Designing a minibinder for a Bdellovibrionales DUF2249 protein

How does a small protein grip a surface where greasy side chains lie among charges of both signs? This site on a DUF2249 domain-containing protein from Bdellovibrionales poses that problem. Covering nonpolar surface is generally favorable, but polar groups that lose their water need new partners.

The target sequence: MKEFVIEAQKIEPMHRHSYIFESFDNLEGGDSLVIVNNHDPLPLLRQFGESRPNQFVDEYLEKGPNVWKLRLTKKKKEGCCGFCE

The starting design, a 93-residue minibinder: PDPADLVNEDNIEEIAKELFERIKELAEADPKFEKLLELISEKDLKKLLEEALREIAKEHGGKGSKWDAFDVIWDPLVAFVEEQEAKEAAAAQ

The two are predicted to dock like this:
């Protein structure tokens, strides 16, 4: 299980969204992204929920006020829940 | 990107309203957003969001995402809140 850390403030704001989504899409099942930000990444999390439903598990590792960390764990292949068979 | 997320002159007001609602939602758990809403009126904050969205639409020819706009304006707003919090802490002593 690999975990990748993205410091959102290091990424140009115009490219931040694309970089984070591309990084998640490149994950293997069971791998995680940790998004480190200086504010609540809830808008990003909602966008993930809308565009990639049932593909990840979210967990806040740190809830501010100065540092926010959101972990997104990519779910393993569709057989994990038994509905894909 | 999703066409509904693209910022242009026709949807700036609607997107700003959506982002404002997201900020109100965040304020329930994030003290920085709560403080922001105390420091800036709802009307002024919506105007700020609209101006940022308009700038992105102009800069990117209507291909900028509303999520990128939110990230662009967020850092200055957080800095403003942090400065105000420091002033209030000093005054309270």
């Amino acid at each position: 299980m690999k975990e990748f850390v993205i410091e959102a403030q290091k990424i140009e704001p115009m490219h931040r969204h694309s970089y984070i989504f591309e990084s998640f899409d490149n994950l293997e099942g069971g791998d995680s992204l940790v998004i480190v930000n200086n504010h609540d990444p809830l808008p990003l999390l909602r966008q993930f929920g809308e565009s990639r439903p049932n593909q990840f598990v979210d967990e806040y590792l740190e809830k501010g006020p100065n540092v926010w960390k959101l972990r997104l764990t990519k779910k393993k292949k569709e057989g994990c829940c038994g509905f894909c068979e | 990107p999703d066409p509904a997320d693209l910022v242009n002159e026709d949807n700036i007001e609607e997107i700003a309203k959506e982002l404002f609602e997201r900020i109100k939602e965040l304020a329930e758990a994030d003290p920085k957003f709560e403080k922001l809403l105390e420091l800036i009126s709802e009307k002024d904050l919506k105007k700020l969001l609209e101006e940022a969205l308009r700038e992105i639409a102009k800069e990117h020819g209507g291909k900028g995402s509303k999520w990128d706009a939110f990230d662009v304006i967020w850092d200055p707003l957080v800095a403003f809140v942090e400065e105000q919090e420091a002033k209030e802490a000093a005054a309270a002593q």

All structures and binding outcomes here come from computation, not from measurement. Each variant makes one or more swaps in the binder and is compared with the working design, the best one so far.

Does R22L, in helix 1, weaken or strengthen the association with the target?

Result: It is predicted to strengthen it. The starting design has no reliably modelled placement, whereas Leu22 rests against the target's Leu42 and Pro43. Either the nonpolar contact or the removal of a positive charge could be responsible. R22L enters the working design.

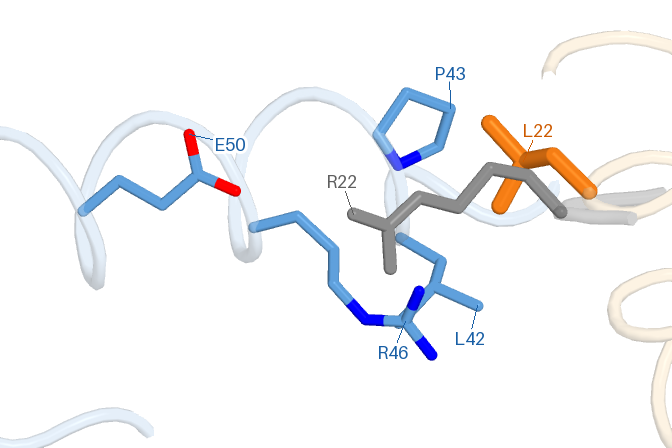
R22L beside the target's Leu42, Pro43, Arg46 and Glu50, with the old side chain gray, the new one orange and target residues blue. Throughout, dashed lines are the polar contacts of just the one model drawn; only those that persist from model to model count as bonds in the text.

Should L22Q, at the same position, be avoided?

Result: Not necessarily; it is about neutral in the prediction. Gln22 only grazes the target's Pro43, and the binder's Trp67 and Phe70 leave that proline. Since glutamine does about as well, the earlier gain may owe more to removing arginine than to adding leucine. Leu22 stays.

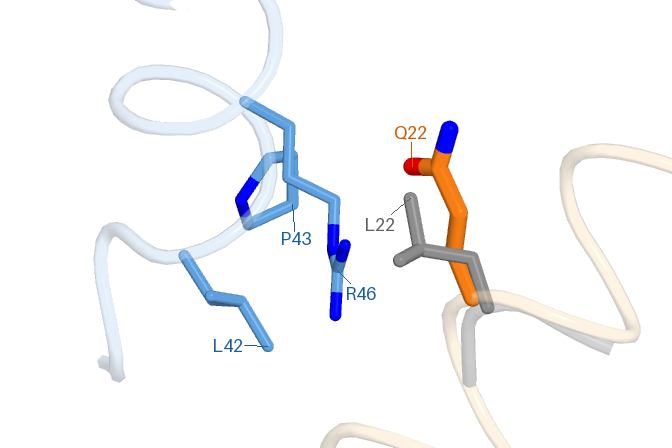
L22Q beside the target's Leu42, Pro43 and Arg46.

Is combining P1S, D2G, A29R and G64I likely to hurt the interaction?

Result: No, it is predicted to help greatly. In helix 1, Ala29 hardly reaches the target's Asp40 and Trp68, but Arg29 forms a salt bridge with Asp40, lies against Leu42 and hydrogen-bonds to Tyr60. In a binder loop, Ile64 meets the target's Met14, where glycine makes no lasting contact. Positions 1 and 2 stay off the target. Arg29 and Ile64 are plausible contributors, though neither is tested alone here. All four swaps are carried forward.

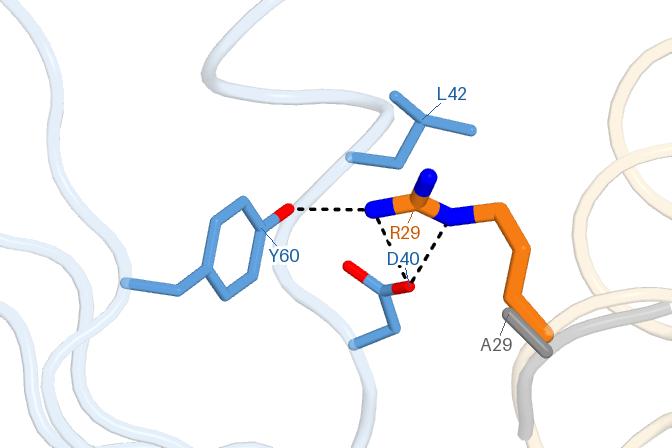
A29R with the target's Asp40, Leu42 and Tyr60.

Does the variant with L22F, R29D, D30N and F33P bind more tightly than the working design?

Result: No, it is modelled to bind far less tightly. Phe22 touches the target's Leu42 and Pro43, but Asp29 loses the arginine's contacts, Asn30 loses a hydrogen bond to the backbone of the target's Asp40, and Pro33 gives up the target's His39. Proline may also disturb helix 2. No single swap can take the blame, and none is kept.

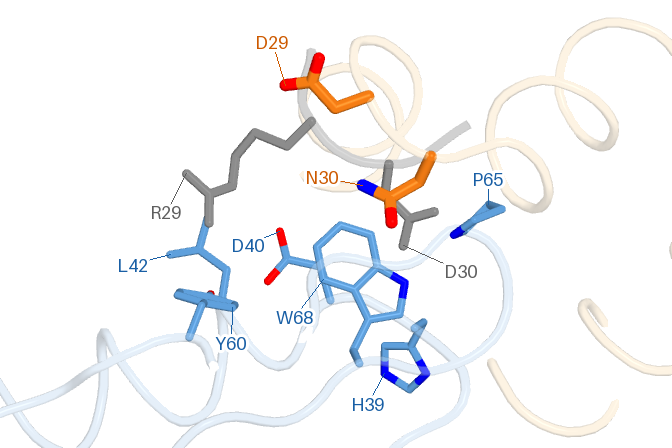
D30N and R29D with the target's His39, Asp40, Leu42, Tyr60, Pro65 and Trp68.

Does S1G together with R29K do anything to binding at all?

Result: Yes, it sharply weakens predicted binding. Position 1 remains free, while Lys29 merely brushes the target's Trp68 and abandons Asp40, Leu42 and Tyr60. Lysine keeps the charge, so the likely missing ingredient is arginine's flat, hydrogen-bonding guanidinium group, although the swaps are not separated.

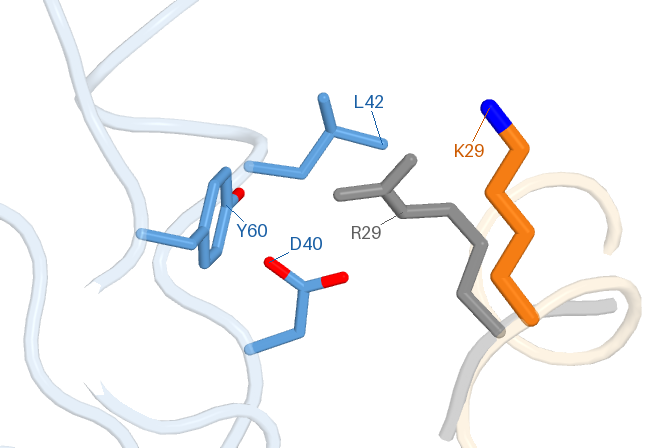
R29K with the target's Asp40, Leu42 and Tyr60.

Would P31I, D71Y, D75Q and V78L together leave the binder holding the target any differently?

Result: Yes, far more weakly by prediction. Ile31 and Leu78 preserve contact with the target's Pro65 and His39, respectively. In helix 4, Tyr71 still lies against the target's Arg16 and His17 and adds Pro13, but loses the hydrogen bond to His17. Gln75 loses the salt bridge to Arg16. These polar losses may explain the drop.

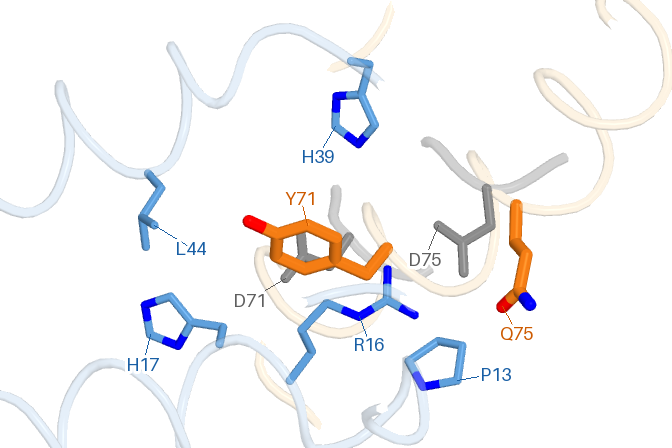
D71Y and D75Q with the target's Pro13, Arg16, His17, His39 and Leu44.

Does D75I alone weaken or strengthen the association?

Result: It greatly weakens the computed association. Ile75 trades the salt bridge with the target's Arg16 for contact with Pro13, and other helix 4 contacts rearrange. Nonpolar packing appears to be a poor substitute for this charge pair.

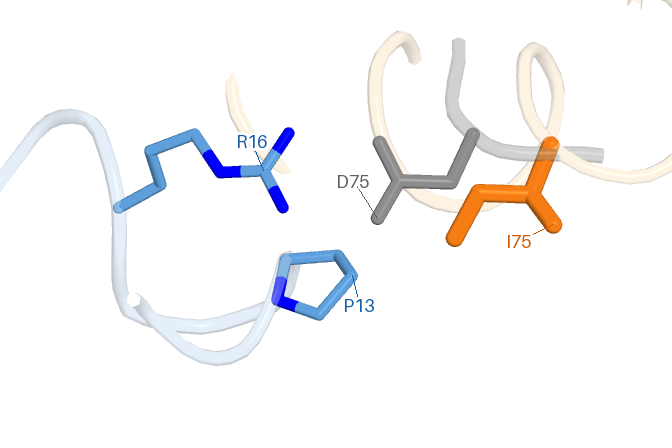
D75I with the target's Pro13 and Arg16.

Should the pair D75N and V78M be avoided?

Result: Yes, predicted binding drops steeply. Asn75 lets go of the target's Arg16, and Met78 of its His39. Asparagine has nearly the shape of aspartate without the charge, so this fits a need for an acid at position 75, though V78M may share the blame.

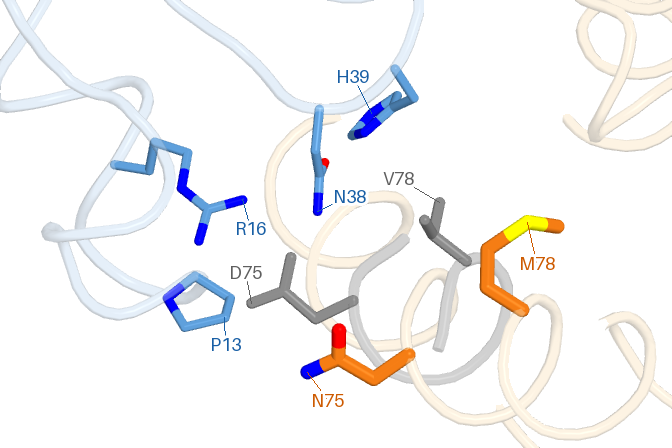
D75N and V78M with the target's Pro13, Arg16, Asn38 and His39.

Is H60F, in helix 3, likely to hurt the interaction?

Result: Yes, it is predicted to hurt. Either ring sits against the target's Met14. Elsewhere, the binder's Val78 leaves the target's His39, Trp74 gains a hydrogen bond to it, and Phe70 replaces Trp74 against the target's Pro43. These mixed shifts offer no clear explanation. His60 stays.

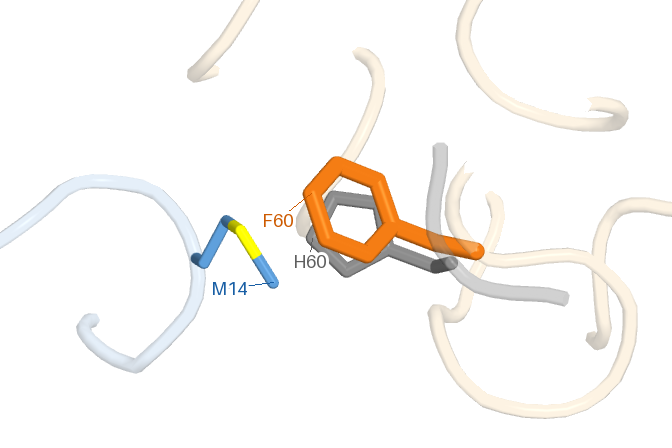
H60F with the target's Met14.

Does the variant with E25D and W74I bind more tightly than the working design?

Result: Yes, it is modelled to bind far more tightly. In helix 1, the shorter Asp25 keeps the salt bridge with the target's Arg46 but leaves Leu42. In helix 4, Ile74 keeps the target's His39 but leaves Pro43. The binder's Leu22 gains contact with Arg46. Smaller side chains may let the helices settle better, but the contacts do not explain so large a gain. Both swaps are carried forward.

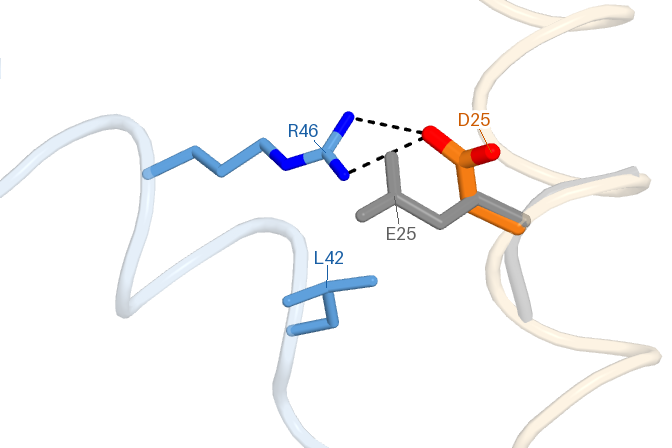
E25D with the target's Leu42 and Arg46.

Does D30F, in the loop after helix 1, do anything to binding?

Result: Yes, it severely weakens predicted binding. Asp30 hydrogen-bonds to the backbone of the target's Asp40 and nestles against that residue and Trp68. Phe30 cannot make this bond and touches the target's His39 instead, while the binder's Leu26 and Arg29 lose contacts. The bulky ring probably unsettles the whole patch.

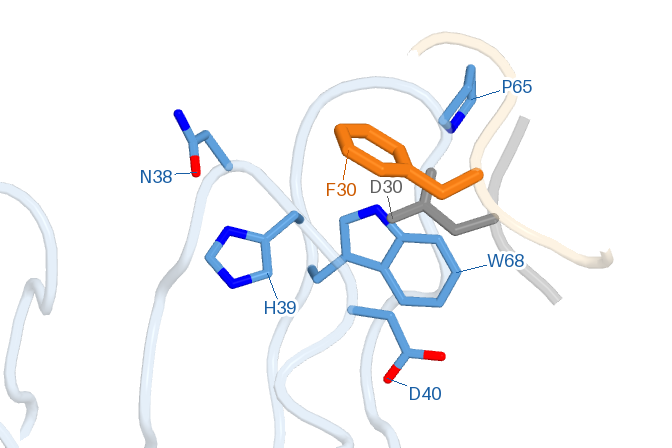
D30F with the target's Asn38, His39, Asp40, Pro65 and Trp68.

Would I74Y leave the binder holding the target any differently?

Result: Yes, far more weakly by prediction. Tyr74 contacts the target's Pro43 in place of His39, and the binder's Leu22 and Trp67 lose the target's Leu42 and Arg46, respectively. Considered alongside the earlier tryptophan, this suggests that a large aromatic fits poorly here.

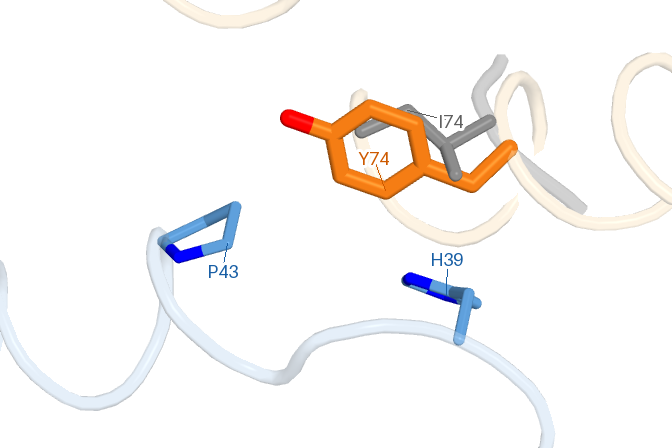
I74Y with the target's His39 and Pro43.

Does E82L, in helix 4, weaken or strengthen the association?

Result: It does neither, as computed. Both side chains only skim the target's Asn38, so this position probably lies too near the rim to matter much. Glu82 stays.

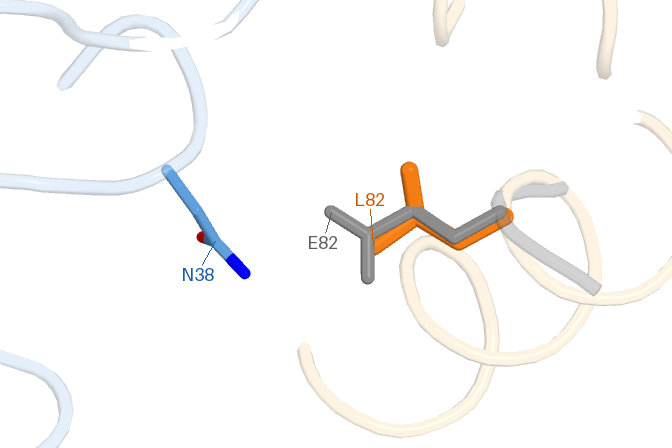
E82L with the target's Asn38.

Should V72Q, also in helix 4, be avoided?

Result: Not necessarily; predicted binding is about the same. Like valine, Gln72 lies against the target's Pro13 and Met14, perhaps using the nonpolar stretch of its side chain. Val72 stays.

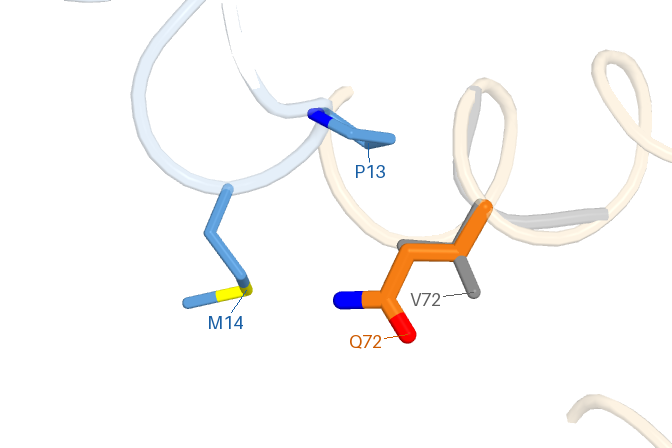
V72Q with the target's Pro13 and Met14.

Is D30N on its own likely to hurt the interaction?

Result: Yes, it is predicted to hurt badly. Asn30 still touches the target's Asp40 and Trp68, but the backbone hydrogen bond disappears, as does the bond from the binder's Lys32 to the backbone of the target's Pro65. With size almost unchanged, the carboxylate itself appears to matter.

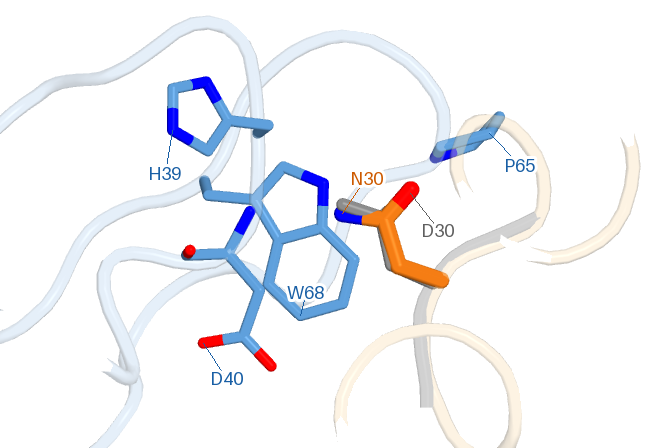
D30N with the target's His39, Asp40, Pro65 and Trp68.

Does the variant with L22Q, D30N, K32T and F33H bind more tightly than the working design?

Result: No, it is expected to bind far less tightly, and it cannot be reliably placed on the target. In the working design, Lys32 hydrogen-bonds to the target's Pro65 backbone and Asn66, while Phe33 covers His39. D30N is already damaging alone, so what the other swaps add is unknown.

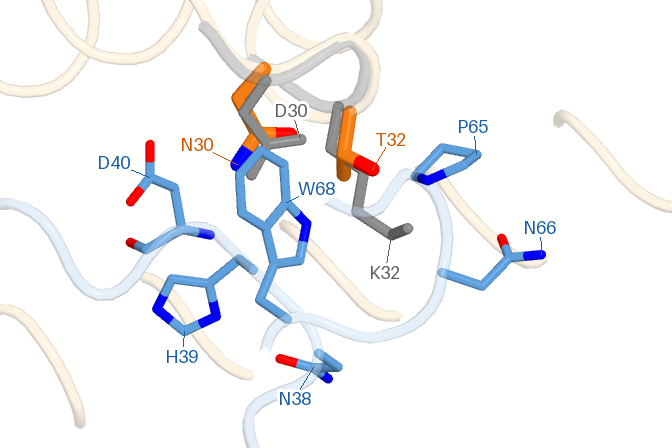
D30N and K32T with the target's Asn38, His39, Asp40, Pro65, Asn66 and Trp68.

Does L26K, in helix 1, do anything to binding at all?

Result: Yes, it weakens predicted binding. Leu26 fits against the target's Asp40, Leu42 and Pro43. Lys26 retains Leu42 and hydrogen-bonds to His39 and the Asp40 backbone, but loses Pro43. The new bonds may not repay the cost of taking a charge out of water. Leu26 stays.

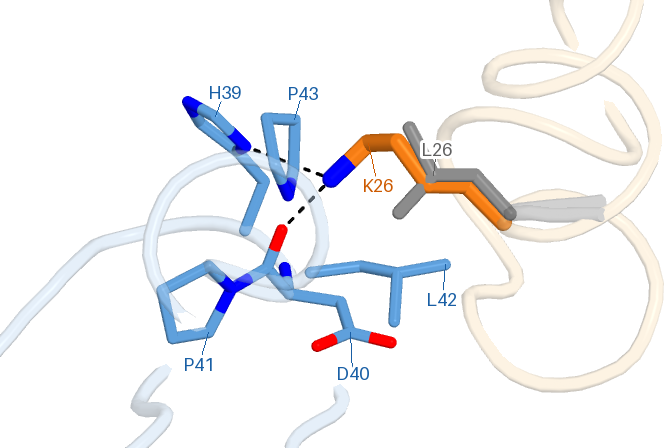
L26K with the target's His39, Asp40, Pro41, Leu42 and Pro43.

The best design overall carries P1S, D2G, R22L, E25D, A29R, G64I and W74I. It is predicted to bind far better than the start, with a confidently modelled interface.

Its sequence: SGPADLVNEDNIEEIAKELFELIKDLAERDPKFEKLLELISEKDLKKLLEEALREIAKEHGGKISKWDAFDVIIDPLVAFVEEQEAKEAAAAQ

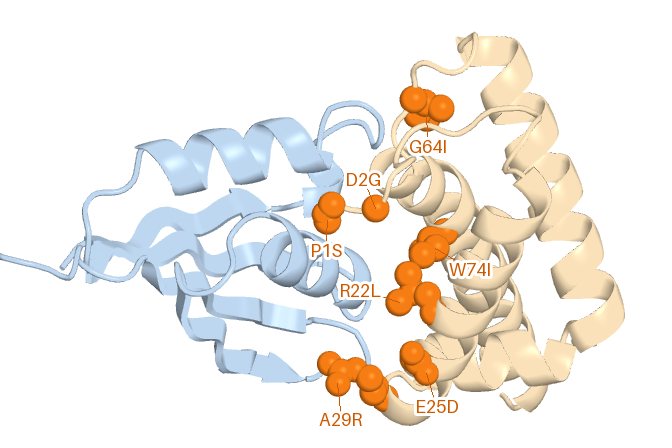
The final complex, with the target pale blue, the binder pale orange and side chains that differ from the start as orange spheres.

What does this target want from a binder? The predictions favor precisely matched polar groups: arginine at position 29 for the target's Asp40 and Tyr60, aspartate at 30 for the Asp40 backbone, and aspartate at 75 for Arg16. The binder's Asp25 and Asp71 pair with the target's Arg46 and Arg16, respectively, though neither is tested alone.

Around these, the predictions favor moderately sized nonpolar side chains: leucine at 26 against the target's Leu42 and Pro43, and isoleucine at 74 against His39. The binder's His60 and Ile64 cover the target's Met14. Positions 22 and 72 tolerate glutamine, and 82 tolerates leucine. The choices to avoid are arginine at 22, lysine at 26, phenylalanine at 30 or 60, a large aromatic at 74 and loss of the acid at 75. Even close substitutes can be costly in these models, including asparagine at 30 and probably lysine at 29.